The target is a BLUF domain-containing protein from Gemmatimonadaceae.

Target sequence: MTYSILVGIMAHAQTKNTARGITGILCYGSGQFLQALEGERDAVNALYHEIAADARHGSCQLMAVEEIAQRAFPEWTMKVVNWEDGDSARRRAMLEADTGLSVFSPQDMAAAHAATFLEHLAEMERELGS

Starting minibinder: SDPAEERIRAIARARRWSPRQQERFLALFRRFRRERGLSGEDDVERFIREVVPLRRLLRARPDDEERELRRLLGLPQ

Folding the sequences together gives this model.
């Protein structure tokens, strides 16, 4: 996926998710996506149902649904992180500490570990990009 | 002590949230009441329904990354 295509997708999503009150983070690498969607209950559920309605071409799986004390990603109407573009040594250490995995593989993550991982990834991204 | 605030604390403890998370949850409830001028005990149920954020955690292994990214972001194909 080219940078130009990604920028266009993110600009469009930012507009839509701002109107919906949706925030979150999405990390991708090695042909796999891991995403947290946060927001008001009805808005998050409506977006999830839109996502789930067409599973013919993608294998999207719900890992967890939880009420949270506070949004973990309140500043992003969706932060998108390419796993391969960052500090690989620091990222690998964090992934191993949070999930026990040596490679980014959401398919092999427990839901609680994936949630912790995304929150720590968000902290890394805040430090780098402000 | 305020019975509604005690219920908020009990909910946070039952969910095993950290002390920092419990403090933030209570602060959010107090702001909810203040902004709406509320002081009743059924404020807790209203707060949970209307204000408490929901998270859905998703994973995917798409055959087309661009199409799946659009879908996961709630965009038209």
């Amino acid at each position: 996926m080219t940078y130009s295509i990604l920028v266009g997708i993110m600009a469009h999503a930012q507009t839509k998710n701002t109107a919906r009150g949706i925030t979150g983070i999405l990390c991708y690498g090695s042909g796999q996506f891991l995403q947290a969607l946060e927001g008001e209950r009805d808005a998050v559920n409506a977006l999830y149902h839109e996502i789930a309605a067409d599973a013919r071409h993608g294998s999207c799986q719900l890992m967890a649904v939880e009420e949270i004390a506070q949004r973990a990603f309140p500043e992003w109407t969706m932060k998108v992180v390419n796993w391969e573009d960052g500090d690989s040594a620091r990222r690998r250490a964090m992934l191993e500490a949070d999930t026990g995995l040596s490679v980014f593989s959401p398919q092999d993550m427990a839901a609680a570990h994936a949630a912790t991982f995304l929150e720590h990834l968000a902290e890394m991204e805040r430090e780098l990009g402000s | 002590s305020d019975p509604a605030e005690e219920r908020i604390r009990a909910i946070a403890r039952a969910r095993r949230w950290s002390p920092r998370q419990q403090e933030r949850f209570l602060a959010l409830f107090r702001r909810f009441r203040r902004e709406r001028g509320l002081s009743g005990e059924d404020d807790v149920e209203r707060f949970i329904r209307e204000v408490v954020p929901l998270r859905r955690l998703l994973r995917a292994r798409p055959d087309d990354e661009e199409r799946e990214l659009r879908r996961l972001l709630g965009l038209p194909q």

All the structures here are predicted, and every verdict on binding is computed from them rather than measured.

For the binder carrying V51G/L54M/E68G, predicted association with the target is favored over the starting design, and this mutant becomes the reference. On the binder's strand, Met54 keeps the leucine's backbone hydrogen bond to target Gly39 and its packing on Arg41 and Glu67, while trading Val44 and Val65 for Glu66. Positions 51 and 68 make little or no contact before or after, and the three contributions cannot be separated.

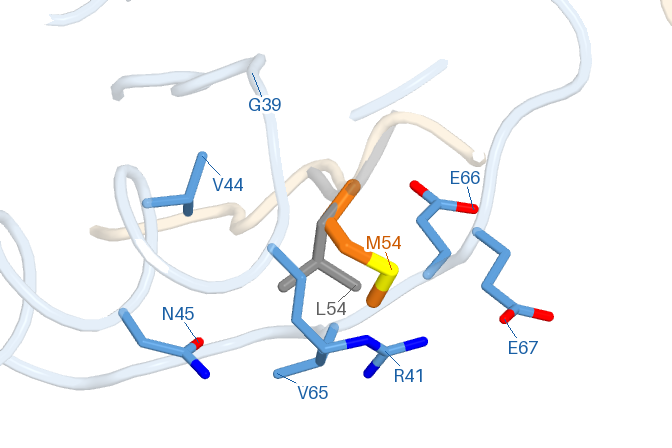
L54M near target Gly39, Arg41, Glu66 and Glu67, with the old side chain gray, the new one orange and target residues blue. Throughout, dashed lines are the polar contacts of just the one model drawn; a bond that most other predictions lack is treated as absent in the text.

The L57M/R59F/R61T mutant, built from the reference, is predicted to be much the weaker binder. Arg59 had hydrogen-bonded to target Gln61 and the backbone of Pro106 and Gln107. Phe59 instead lies against target Leu37, Tyr48 and Ile51, while Met57 and Thr61 take over backbone partners of binder residues 56 and 60. The strand appears to have slipped by one residue.

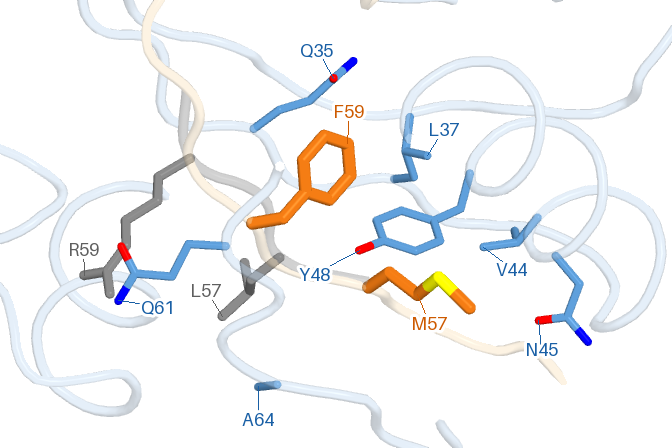
R59F and L57M with target Gln35, Leu37, Tyr48 and Gln61.

E65Q/L73W, in the binder's last helix, strongly disfavors binding in the prediction. Glu65 lay against target Met1 and Tyr28, and Leu73 against Ala13 and Met78. Tryptophan may be too bulky there, but the mutant cannot be placed reliably enough to tell.

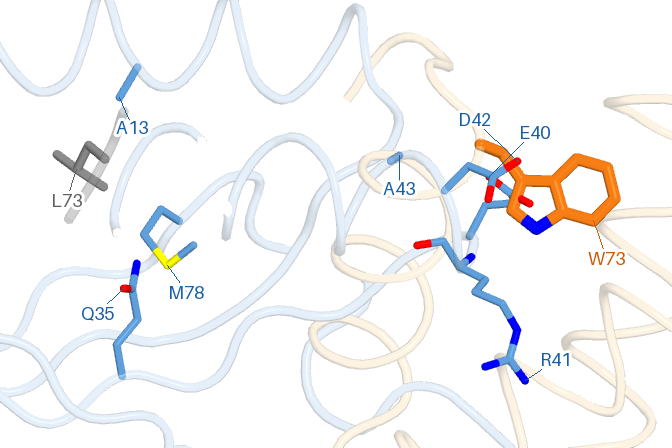
L73W laid onto the reference pose, with target Ala13 and Met78.

In the R59I/L73R mutant, the modelled interaction is far weaker than in the reference. Arg73 finds no lasting partner where leucine had nonpolar packing. The binder shifts, and Ile59 moves to target Gln35 and Tyr48, as Phe59 did. Perhaps a hydrophobic residue here competes for the site that binder Leu58 normally fills.

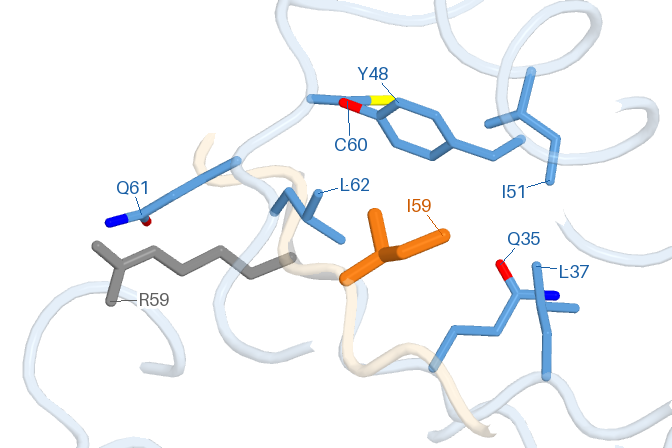
R59I with target Gln35, Tyr48 and Gln61.

Set against the reference, W17F/M54L is predicted to bind worse. Trp17, in a binder loop, covered target Ile68 and Ala69, whereas the smaller phenylalanine reaches only Ala69. The restored Leu54 regains target Val44 and gives up Glu66. Either mutation could be responsible.

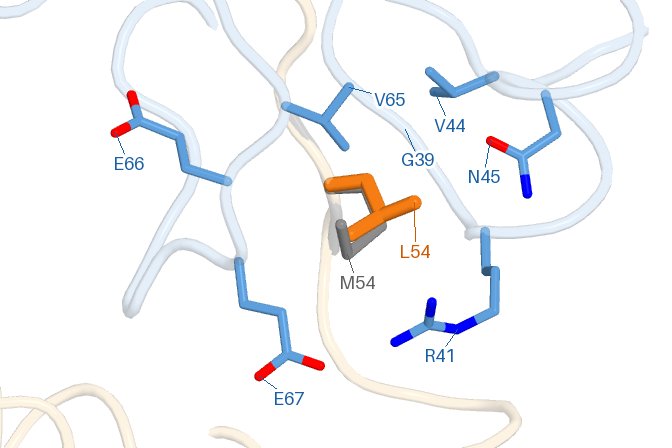
M54L with target Gly39, Arg41, Val44 and Glu66.

Relative to the reference, R55W/R56S makes the computed interaction much weaker. Arg55 formed salt bridges with target Glu38, Glu66 and Glu119, and Arg56 lay along Val44 and Tyr48 while hydrogen-bonding to Asn45. Neither replacement offers that reach or charge, and the binder docks differently, with Trp55 over by target Gln32 and Pro106.

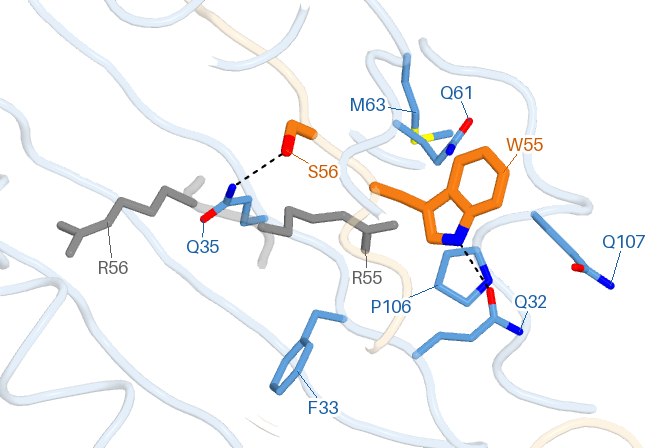
R55W/R56S with the old binder laid onto the new pose, near target Gln32, Gln61 and Pro106.

With L72I, predicted association is strongly disfavored relative to the reference. Leu72, in the last helix, packed against target Leu26 and Phe33 and made a backbone hydrogen bond to Gln35. The mutant has no dependable pose, and the contacts do not explain why so modest a change costs so much.

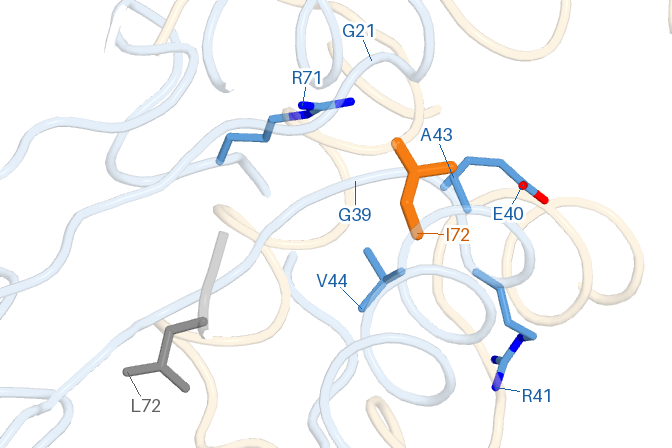
L72I laid onto the reference pose, with target Gly39, Glu40 and Arg41.

The M54N/R71Y mutant comes out as a far weaker binder in the prediction. It puts a short polar side chain where methionine packed on target Arg41, Glu66 and Glu67, and removes the arginine that hydrogen-bonded to the backbone of target Ile51 and Asp54. The placement is too uncertain to show which matters more.

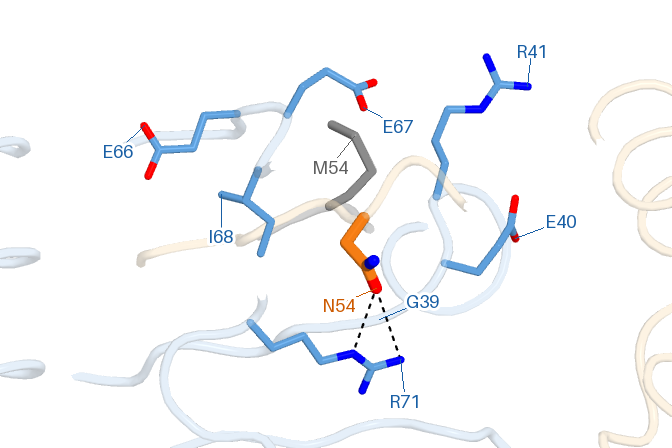
M54N with target Gly39, Arg41, Glu66 and Glu67.

W17M/L73V disfavors binding in the model. Val73 still touches target Ala13 and Met78, but Met17 holds neither Ile68 nor Ala69. Together with the Phe17 mutant, this suggests that the broad indole is useful, although position 17 never changes alone.

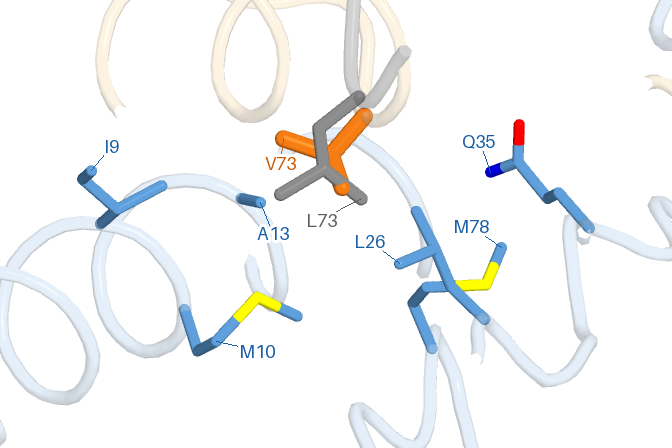
L73V with target Ala13 and Met78.

In the L28V/L72I mutant, the predicted interaction is stronger than in the reference, which it replaces. Val28, in the second helix, rests on target Gln70, where leucine only grazed Ala69. Ile72 keeps target Leu26 and Phe33 and adds packing on Gln35 and Cys60. Since L72I alone fared so poorly, its effect evidently depends on position 28, for reasons the contacts do not reveal.

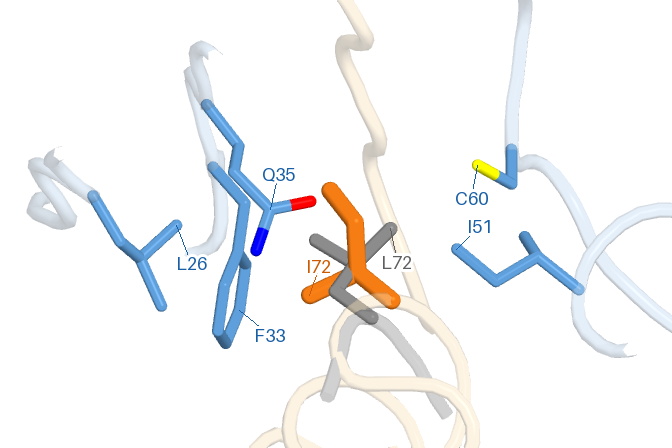
L72I with target Leu26, Phe33, Gln35 and Cys60.

Compared with this reference, E65Y/L75G is predicted to bind far worse. Glycine removes the side chain that covered target Ile9, His12 and Ala13, and tyrosine adds bulk where Glu65 met target Met1, Tyr28 and Phe33. Both are plausible liabilities, but no reliable pose emerges.

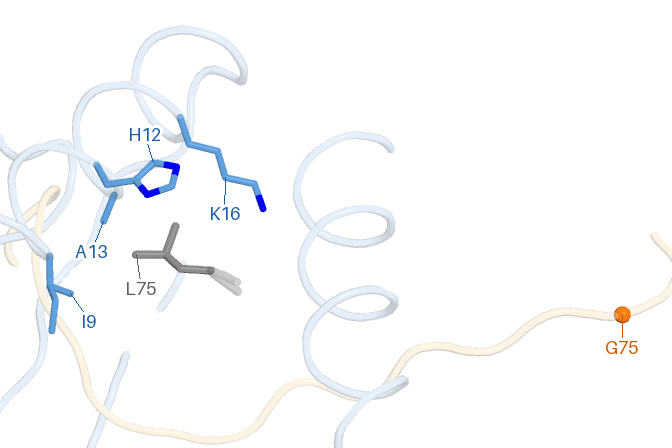
L75G laid onto the reference pose, with target Ile9, His12, Ala13 and Lys16.

R15K/L57V makes the computed interaction stronger, and both mutations are carried forward. Lys15, in the first helix, preserves the salt bridge to target Glu67. Val57 keeps the backbone hydrogen bonds to target Met63 and Ala64 and packs on both, giving up Ala36 and Ala115. Valine's preference for β-strands may help, though its effect is not isolated.

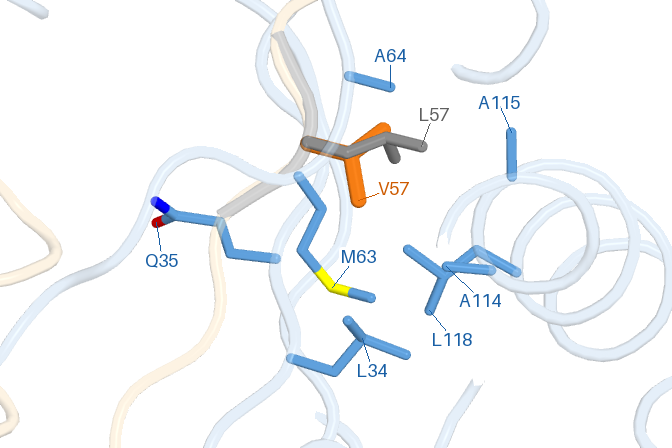
L57V with target Met63, Ala64 and Ala115.

For the binder carrying V28N/V52A/L58M, predicted association is disfavored relative to the reference. Asn28 exchanges packing on target Gln70 for a hydrogen bond to the Ala69 backbone, and Ala52 loses valine's contact with Glu67. Met58 retains target Tyr48 and Ile51 but swaps Leu62 for Leu37. Several small losses of packing may be adding up.

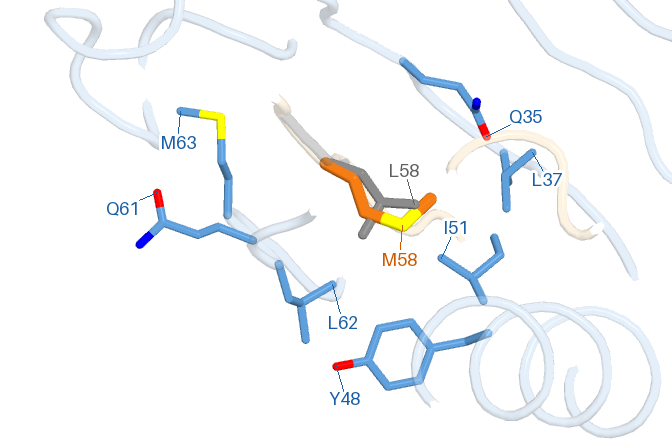
L58M with target Leu37, Tyr48, Ile51 and Leu62.

The V28M/R49K mutant is expected to be a weaker binder than the reference. Met28 lies against target Ala69 instead of Gln70, while residue 49 only brushes target Arg41 in either form. The salt bridge from binder Arg36 to target Glu40 also disappears. Position 28 is the likelier cause, given its closer contact.

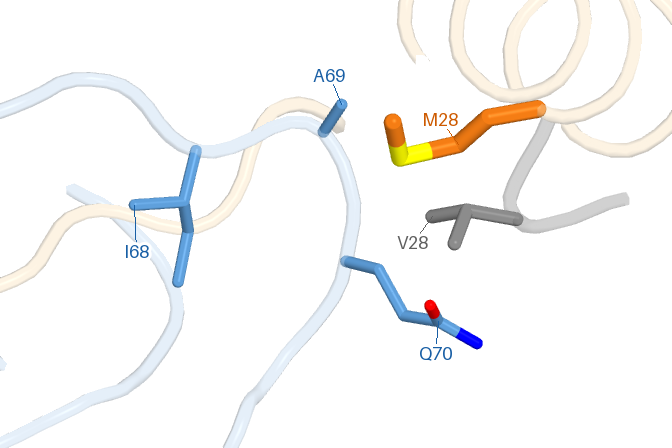
V28M with target Ile68, Ala69 and Gln70.

F32W, in the second helix, favors binding in the prediction and joins the reference. Phe32 had no persistent target contact, and the tryptophan only skims target Glu40, while binder Arg59 recovers its packing on target Gln61. So little direct contact hardly explains the gain, which may come from packing within the binder.

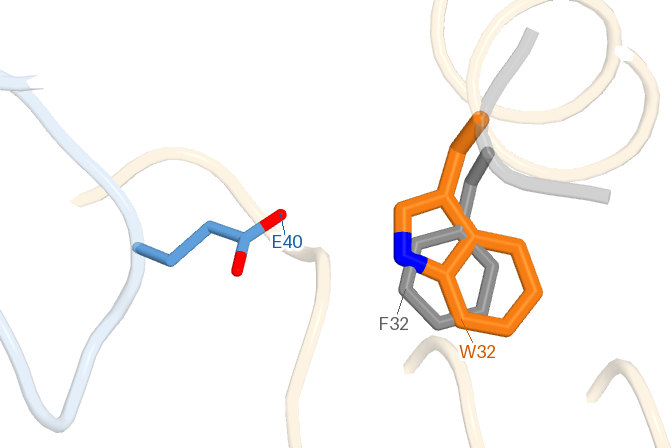
F32W with target Glu40.

In the R24Q/P76L mutant, the modelled interaction is far weaker than in the reference. Gln24 loses the arginine's contact with target Gln70. Pro76, in the binder's tail, sat against target His12, but Leu76 lands among Phe33, Ile51 and Cys60 in a different docking arrangement. A new hydrophobic side chain may be drawing the tail to a competing site.

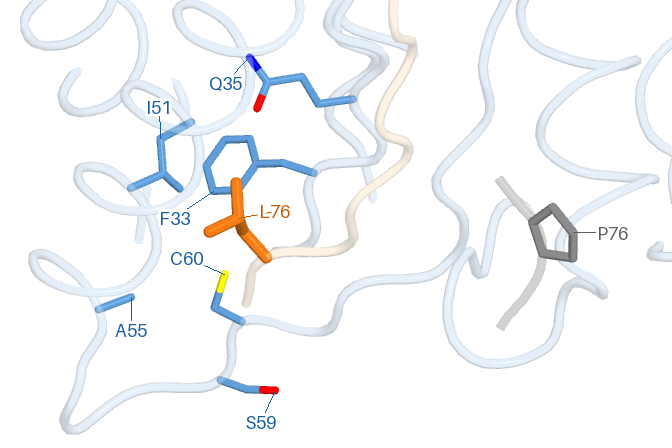
P76L with the old binder laid onto the new pose, near target Phe33, Ile51 and Cys60.

The best design is therefore the F32W mutant, which carries R15K/L28V/F32W/V51G/L54M/L57V/E68G/L72I. It has a confidently modelled interface and is predicted to bind far better than the starting design.

Final minibinder: SDPAEERIRAIARAKRWSPRQQERFLAVFRRWRRERGLSGEDDVERFIREGVPMRRVLRARPDDEERGLRRILGLPQ

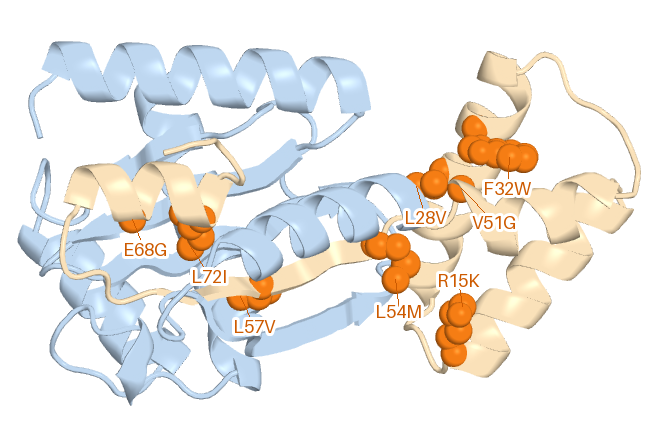
The final complex, with the target pale blue, the binder pale orange and side chains that differ from the start as orange spheres.

The predictions favor a binder whose residues 53 to 60 pair through their backbone with two target strands, one spanning Phe33 to Gly39 and the other Gln61 to Ile68. On the binder, they favor arginine at 55 for the target's glutamate cluster, at 56 for Asn45 and Tyr48, and at 59 for Gln61, Pro106 and Gln107. Between these go nonpolar side chains: methionine at 54, valine at 57 and leucine at 58.

Behind the strand, the preferred binder has aliphatic residues at 69, 72, 73 and 75, covering the target surface around Ile9, Ala13, Leu26 and Phe33, with isoleucine at 72 favored only alongside Val28. On the other flank it keeps a positive charge at 15 for target Glu67, Trp17 over target Ile68 and Ala69, and Arg24 and Val28 against target Gln70, with Trp32 at the rim.

The predictions argue against hydrophobic residues at binder position 59, replacing the arginines at 55 and 56, shrinking Trp17, adding bulk or charge at 73, and removing Leu75 or Pro76. Those warnings come from combined mutations, so each is less certain for any one position alone.